# Mutating a minibinder against a Microvirga ferritin-like protein

A phenylalanine near the target's N terminus is the landmark of this site: a large aromatic ring at one end of a mostly helical surface, where nonpolar side chains lie among arginines and other charged residues. The target is a ferritin-like domain-containing protein from Microvirga, possibly just one domain of it, and the binder is a 74-residue minibinder.

Target sequence: MDPGYQINCFNRRIIAQALLRLLADTDRLAMKTQTVWWSLQGSALALLDRALERQRQDLLDGMTPLARRVRALSSDIAIDHATLNAHARIVASQPKGTSERETLRQLPLDHQKVSEVIRCARTLAATLDDDTTLSLLDLRLIAHETAMSQLKDLFSVLDERHDLLSQQANECLIPGVEVPA

Starting binder: MKKKISKKEEKEAEKAIEEIIEKVFDAMHDYADGKKGSKKELKKLLKKLKKLYKKYPDYEFLATLIDYIEKLLK

The predicted pose of the binder on its target:
């Protein structure tokens, strides 16, 4: 029963490090979502305002259980802004010239990236019989998949509205005007 | 009967495993992002994981991680 004592302590540290990475990315994605949400204008504002507000809040609410689980698994891990910034892989700042539209279109990809980290962490937790972490990760996975699906649906509506406006422009009474490519 | 490893060997295994797992998570992020070269990096890490599991078979979660990455690369 005790031949794996050191391995069990190590297993906890491995899970905690995976959760710390997830926590860091969750924090960064929340801030990125908030920045995009505050920048919405026009049709995007009308369609996405409530969705991004709720997605940002879900991300923030999801951080507390992650942070508490990291601490429960490994008391040596400090959780502060410097540590989160060091571990995050989601790109928060967009370089010069990146449009609000481009940043908005990145959000489902960011949720997808976090979902893959969750699936891998879930595999580790399951193998190591950490049911508490498993339950937490399953809830976070559903949240990210829901957010990703919601954004894709809303982008389809936004694109459909864009196509309709283009079709209306083509039906305008301006003979001989070619629509640019 | 499983082979018992020394405390020194346990520390060596822990350092190697911890290091490779961090690289795996980095490569998985890049792969999910569609970043060029990330699939090749994951394949390289997969080979290293298999070698590490062969050397330290008591860390059974390595086998599960290997299987996960193989499914991801399918």
């Amino acid at each position: 029963m005790d031949p794996g004592y050191q391995i069990n302590c190590f297993n906890r540290r491995i899970i905690a490090q995976a959760l710390l990475r997830l926590l860091a990315d969750t924090d960064r994605l929340a801030m990125k979502t908030q920045t995009v949400w505050w920048s919405l204008q026009g049709s995007a504002l009308a369609l996405l305002d409530r969705a991004l507000e709720r997605q940002r809040q879900d991300l923030l609410d999801g951080m507390t259980p992650l942070a508490r689980r990291v601490r429960a698994l490994s008391s040596d891990i400090a959780i502060d802004h410097a540590t989160l910034n060091a571990h995050a892989r989601i790109v928060a700042s967009q370089p010069k010239g990146t449009s609000e539209r481009e940043t908005l279109r990145q959000l489902p990809l960011d949720h997808q990236k976090v979902s893959e980290v969750i699936r891998c962490a879930r595999t580790l937790a399951a193998t190591l019989d950490d049911d508490t972490t498993l339950s937490l990760l399953d809830l976070r996975l559903i949240a990210h998949e829901t957010a990703m699906s919601q954004l894709k649906d809303l982008f389809s509506v936004l694109d459909e509205r864009h196509d309709l406006l283009s079709q209306q422009a083509n039906e305008c009474l301006i003979p001989g005007v070619e629509v640019p490519a | 009967m499983k082979k018992k490893i020394s405390k020194k060997e346990e520390k060596e295994a822990e350092k190697a495993i911890e290091e490779i797992i961090e690289k795996v998570f980095d490569a998985m992020h890049d792969y999910a992002d569609g970043k060029k070269g990330s699939k090749k990096e994951l394949k390289k890490l997969l080979k290293k994981l298999k070698k590490l599991y062969k050397k330290y078979p008591d860390y059974e979660f390595l086998a599960t991680l290997i299987d996960y990455i193989e499914k991801l690369l399918k």

All structures and binding outcomes here are computed, not measured. Each mutant is made from, and compared with, the best design so far, which I call the baseline. Initially, the binder's helix 1 runs from target Phe10 to target Arg89 and Lys113, while its helix 3 contacts the target between Glu116 and Leu128, as well as at Phe10.

## The edge at Lys113 and Glu116

For D33E, predicted binding to the target holds steady. Binder Asp33, in helix 1, rests against target Lys113 and forms a salt bridge with it. Glutamate does both as well, so the flexible lysine seems to accommodate either acid. Asp33 stays.

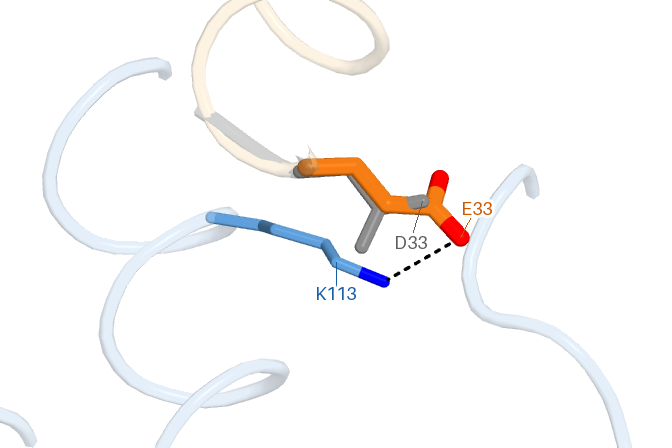
D33E beside target Lys113, with the old side chain gray, the new one orange and target residues blue, as in all the close-ups. Each close-up shows one of several predicted models, with close polar atoms joined by dashes; some don't hold up in repeat predictions, and the text doesn't count them.

The binding outlook for L72F is likely neutral. Binder Leu72, near the end of helix 3, only grazes target Glu116, whereas phenylalanine lies against it. A ring beside a charged edge residue probably buries little useful surface, and the baseline keeps leucine.

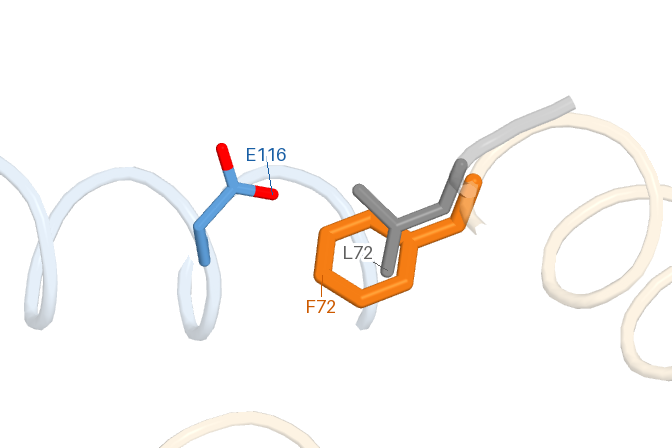
L72F with target Glu116.

## The central patch and its flanks

Checked in silico, F25P looks like a major downgrade. Binder Phe25 sits in helix 1, against target Ala18, Arg21, Val117 and Cys120. The mutant has no reliable bound pose, so its contacts cannot be read. Proline removes the ring and lacks the backbone NH a helix needs, and either could be responsible. Phe25 stays.

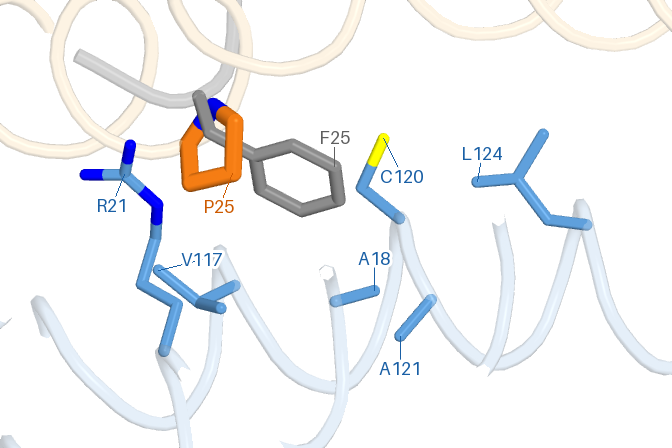
F25P laid onto the earlier design's pose, with target Ala18, Arg21, Val117, Cys120, Ala121 and Leu124.

The E18D mutant's affinity is estimated to be close to the baseline's. In helix 1, binder Glu18 leans on target Phe10 and pairs with Arg13, and the shorter aspartate preserves both interactions. Binder Phe25 slips off target Val117 at no evident cost. Either acid appears to serve, and Glu18 is retained.

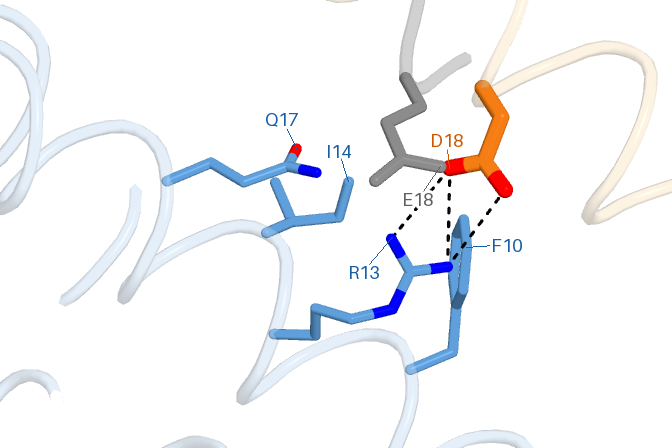
E18D with target Phe10, Arg13, Ile14 and Gln17.

Against the baseline, Y68L is predicted to be weaker. Binder Tyr68, in helix 3, hydrogen-bonds to target Glu116 and lies against Arg119 and Cys120. Leucine keeps only Cys120, and binder Phe25 loses target Val117. Tyrosine probably suits this spot because its ring covers nonpolar surface while its hydroxyl reaches a polar partner. It stays.

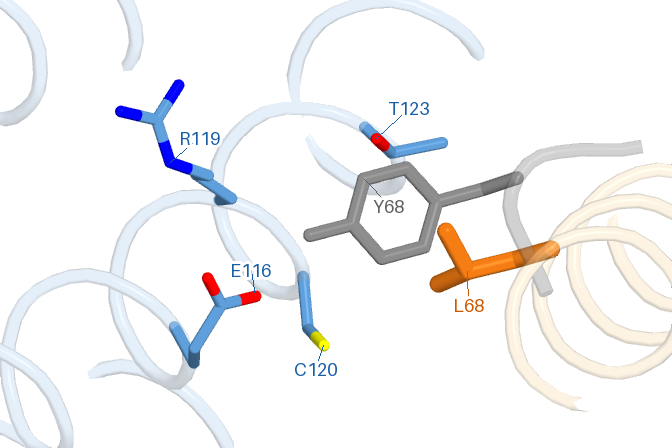
Y68L with target Glu116, Arg119, Cys120 and Thr123.

The modelled effect of A32M on target engagement is an improvement. Binder Ala32, in helix 1, hardly reaches target Lys113, but methionine settles against both Lys113 and Glu116. Binder Leu72 also closes on Glu116, while Asp33 gives up its packing on Lys113. The long, flexible side chain plausibly covers the carbon stems of these charged residues. A32M is carried forward as the baseline.

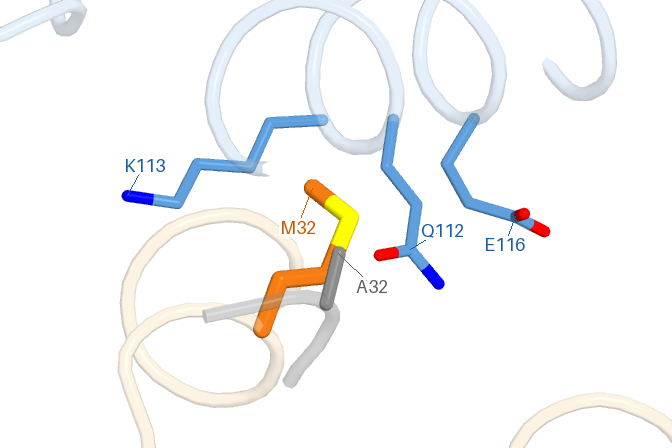
A32M with target Gln112, Lys113 and Glu116.

## The N-terminal end, near Phe10 and Arg13

For E18Q, predicted binding is lower. Glutamine hydrogen-bonds to target Gln17 but loses the glutamate's Phe10 contact and Arg13 salt bridge. Binder Glu14 also loses its bridge to Arg13, and among other shifts, binder Lys35 moves near the like-charged target Arg89. Since aspartate is tolerated and a glutamate-sized amide is not, charge seems to matter more than length. The mutation is dropped.

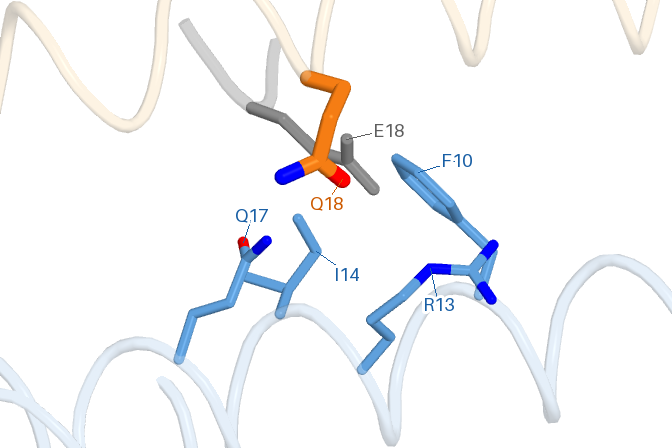
E18Q with target Phe10, Arg13, Ile14 and Gln17.

The outlook for K7I binding is likely negative. Neither lysine nor isoleucine at this helix 1 position makes a lasting target contact. Farther along, binder Phe25, Met28 and Met32 lose target Val117, Glu116 and Lys113, respectively. The contacts do not explain how the change reaches that far. Lys7 stays.

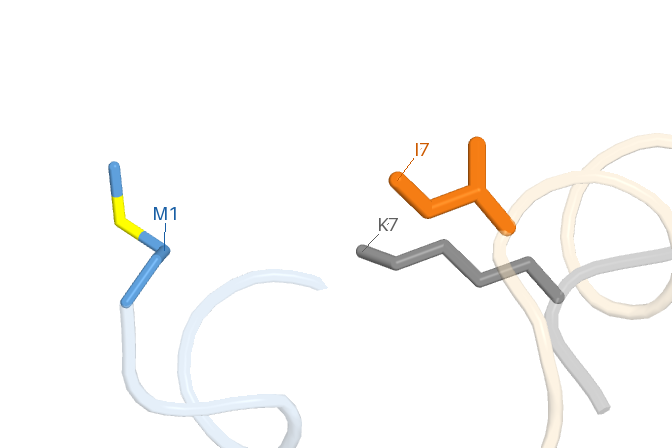
K7I with target Met1.

In silico, E14L looks like a large downgrade. Binder Glu14, in helix 1, touches target Phe10 and forms a salt bridge with Arg13, and leucine keeps only Phe10. Binder Glu18 gains a backbone hydrogen bond with target Gln17, but binder Phe61 and Leu72 lose target Thr127 and Glu116. Losing the acid near Arg13 is a plausible cause, perhaps with a shift in the overall fit. Glu14 is kept.

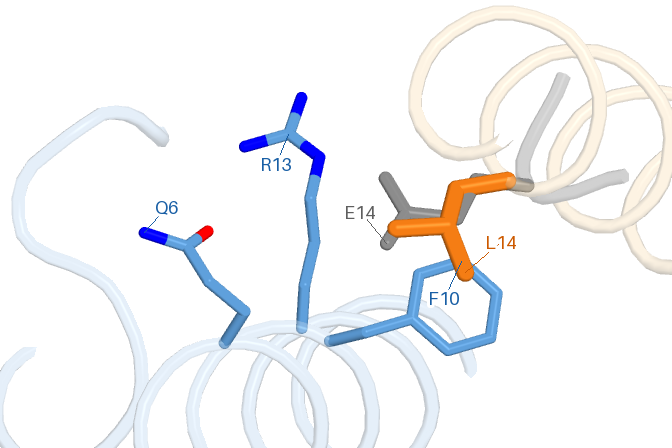
E14L with target Gln6, Phe10 and Arg13.

## The Arg89 loop

The H29W mutant's affinity is estimated to be much higher than the baseline's. Binder His29, in helix 1, packs only on target Arg89 at this stage. Tryptophan spans Arg89 and Ile90 in the loop, plus Lys113, Val114 and Val117 on the neighboring helix. Binder Asp26 adds a backbone hydrogen bond with Arg89, and binder Asp30 adds a salt bridge to it.

The broad indole probably fills a recess that histidine leaves open. That apparently outweighs binder Lys35 approaching Arg89 and binder Met28 leaving target Glu116. The baseline becomes A32M+H29W.

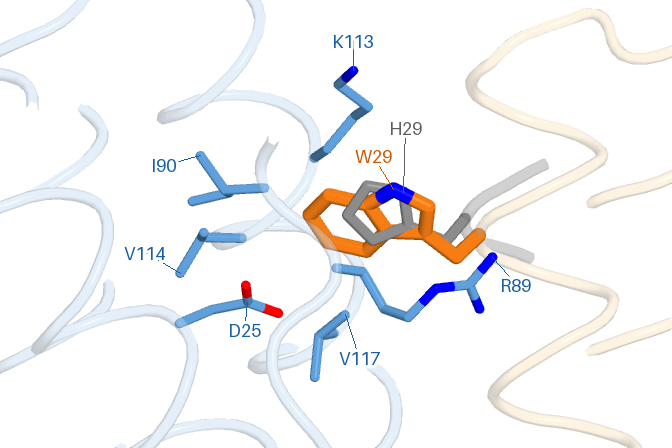
H29W with target Asp25, Arg89, Ile90, Lys113, Val114 and Val117.

## The stretch from Cys120 to Leu128

T64G and the baseline are predicted to bind about equally. Binder Thr64, in helix 3, sits against target Thr123 and Thr127 and hydrogen-bonds to the latter. Glycine scarcely meets either, so these contacts seem to add little, perhaps because water can satisfy the same hydroxyls. Thr64 remains.

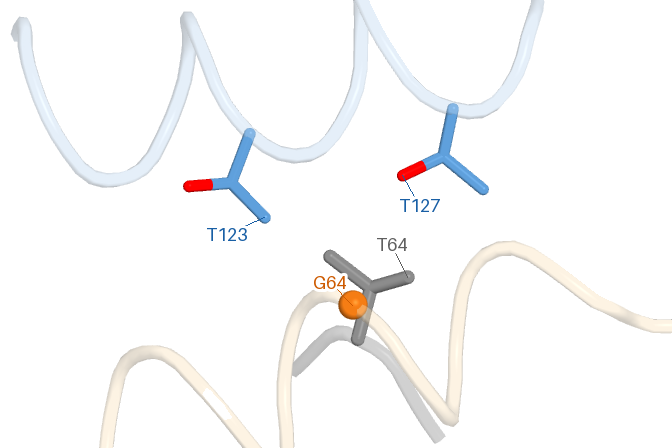
T64G with target Thr123 and Thr127.

With F61T, computed target engagement is comparable to the baseline's. Binder Phe61, in helix 3, touches target Phe10, Ile14, Leu124, Thr127 and Leu128, while threonine reaches just the two leucines. Binder Thr64 loses its packing on Thr127, but binder Leu65 picks up target Leu124 and Met28 regains target Glu116. That repacking may offset the missing ring. Phe61 stays.

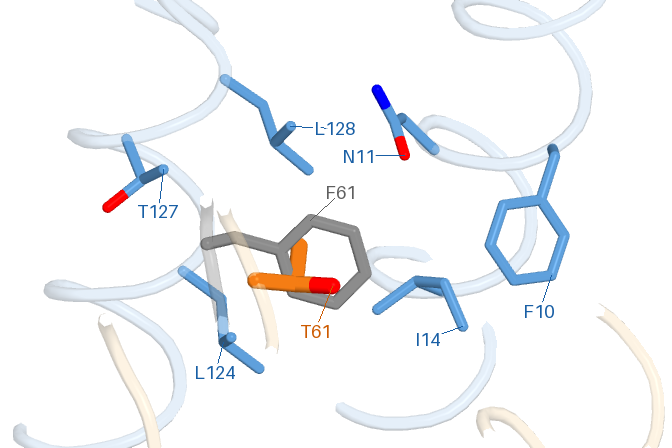
F61T with target Phe10, Asn11, Ile14, Leu124, Thr127 and Leu128.

For F25L, predicted binding is far lower. Binder Phe25 now touches target Ala18, Arg21, Val117, Cys120 and Leu124. Leucine retains only Arg21, and a new contact between binder Glu22 and target Gln17 does not make up for it. Leucine favors helices, so this suggests that the ring's size and shape matter, which also fits the proline result. Phe25 is kept.

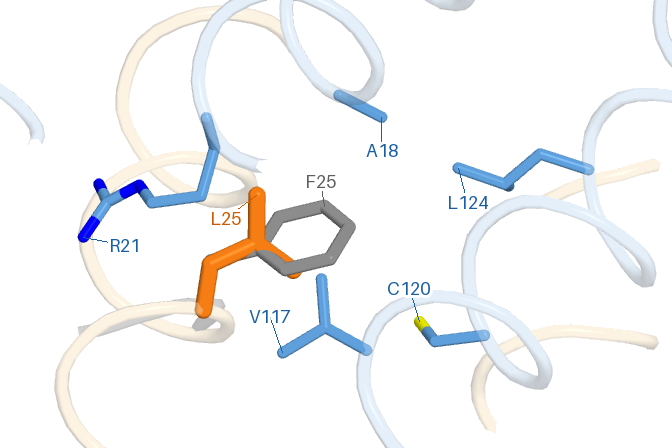
F25L with target Ala18, Arg21, Val117, Cys120 and Leu124.

The binding outlook for E60V is likely neutral. Glutamate and valine at this helix 3 position both just brush target Thr127, so neither charge nor nonpolar bulk seems to have much to act on. Glu60 remains.

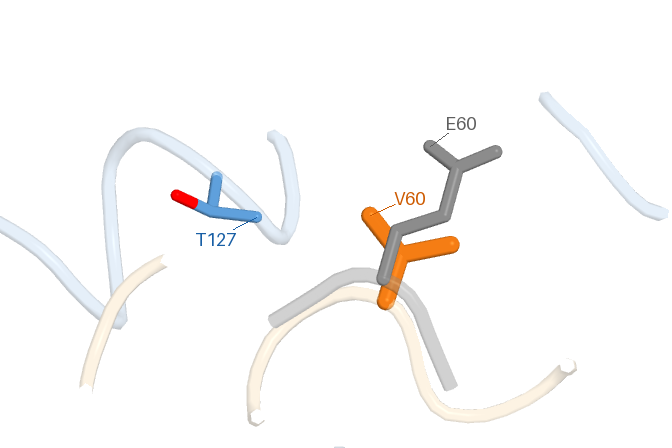
E60V with target Thr127.

Checked computationally, M28A looks like a downgrade. Binder Met28, in helix 1, rests on target Cys120, and alanine has no persistent target contact. Binder Leu65 gains target Leu124, but binder Phe61 leaves target Ile14, and two backbone hydrogen bonds disappear: binder Asp26 with target Arg89, and binder Tyr68 with target Glu116. Methionine may both cover the cysteine and support its neighbors, and it stays.

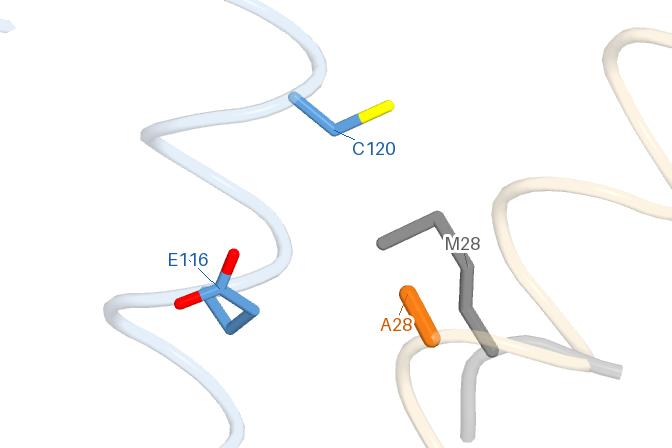
M28A with target Glu116 and Cys120.

## The whole interface

The best design is A32M+H29W, predicted to bind far better than the start and modelled with a confident interface.

Final binder: MKKKISKKEEKEAEKAIEEIIEKVFDAMWDYMDGKKGSKKELKKLLKKLKKLYKKYPDYEFLATLIDYIEKLLK

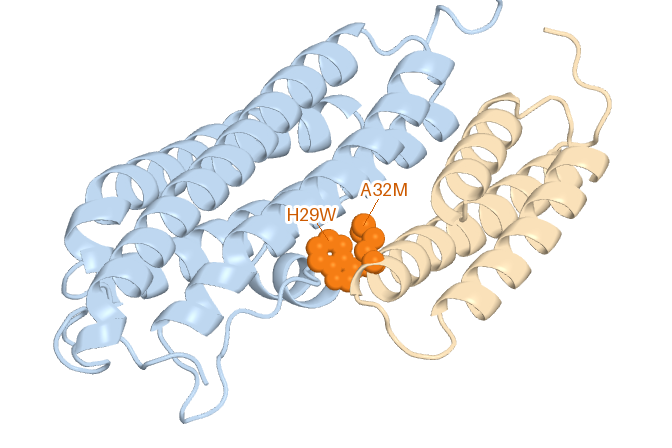
The final complex, with the target pale blue, the binder pale orange and the side chains that differ from the start shown as orange spheres.

The predictions favor two large aromatics on binder helix 1: phenylalanine at 25, over the target's Ala18, Val117, Cys120 and Leu124 patch, and tryptophan at 29, between the Arg89 loop and the Lys113 helix. Around them, they favor long nonpolar side chains at binder positions 28 and 32, methionine in both cases, and a tyrosine at 68 that can pack and hydrogen-bond near target Glu116.

Near target Arg13, they favor acids at binder positions 14 and 18, although Glu14's salt bridge is absent from the final model. Binder positions 33, 60, 61, 64 and 72 each tolerate the one replacement tried, so even an extensive set of contacts need not mark an essential side chain.

The changes to avoid, going by the predictions, are leucine or proline at 25, trimming Met28 or Tyr68, removing the charge at 14 or 18, and isoleucine at 7, even though that position has no steady contact with the target.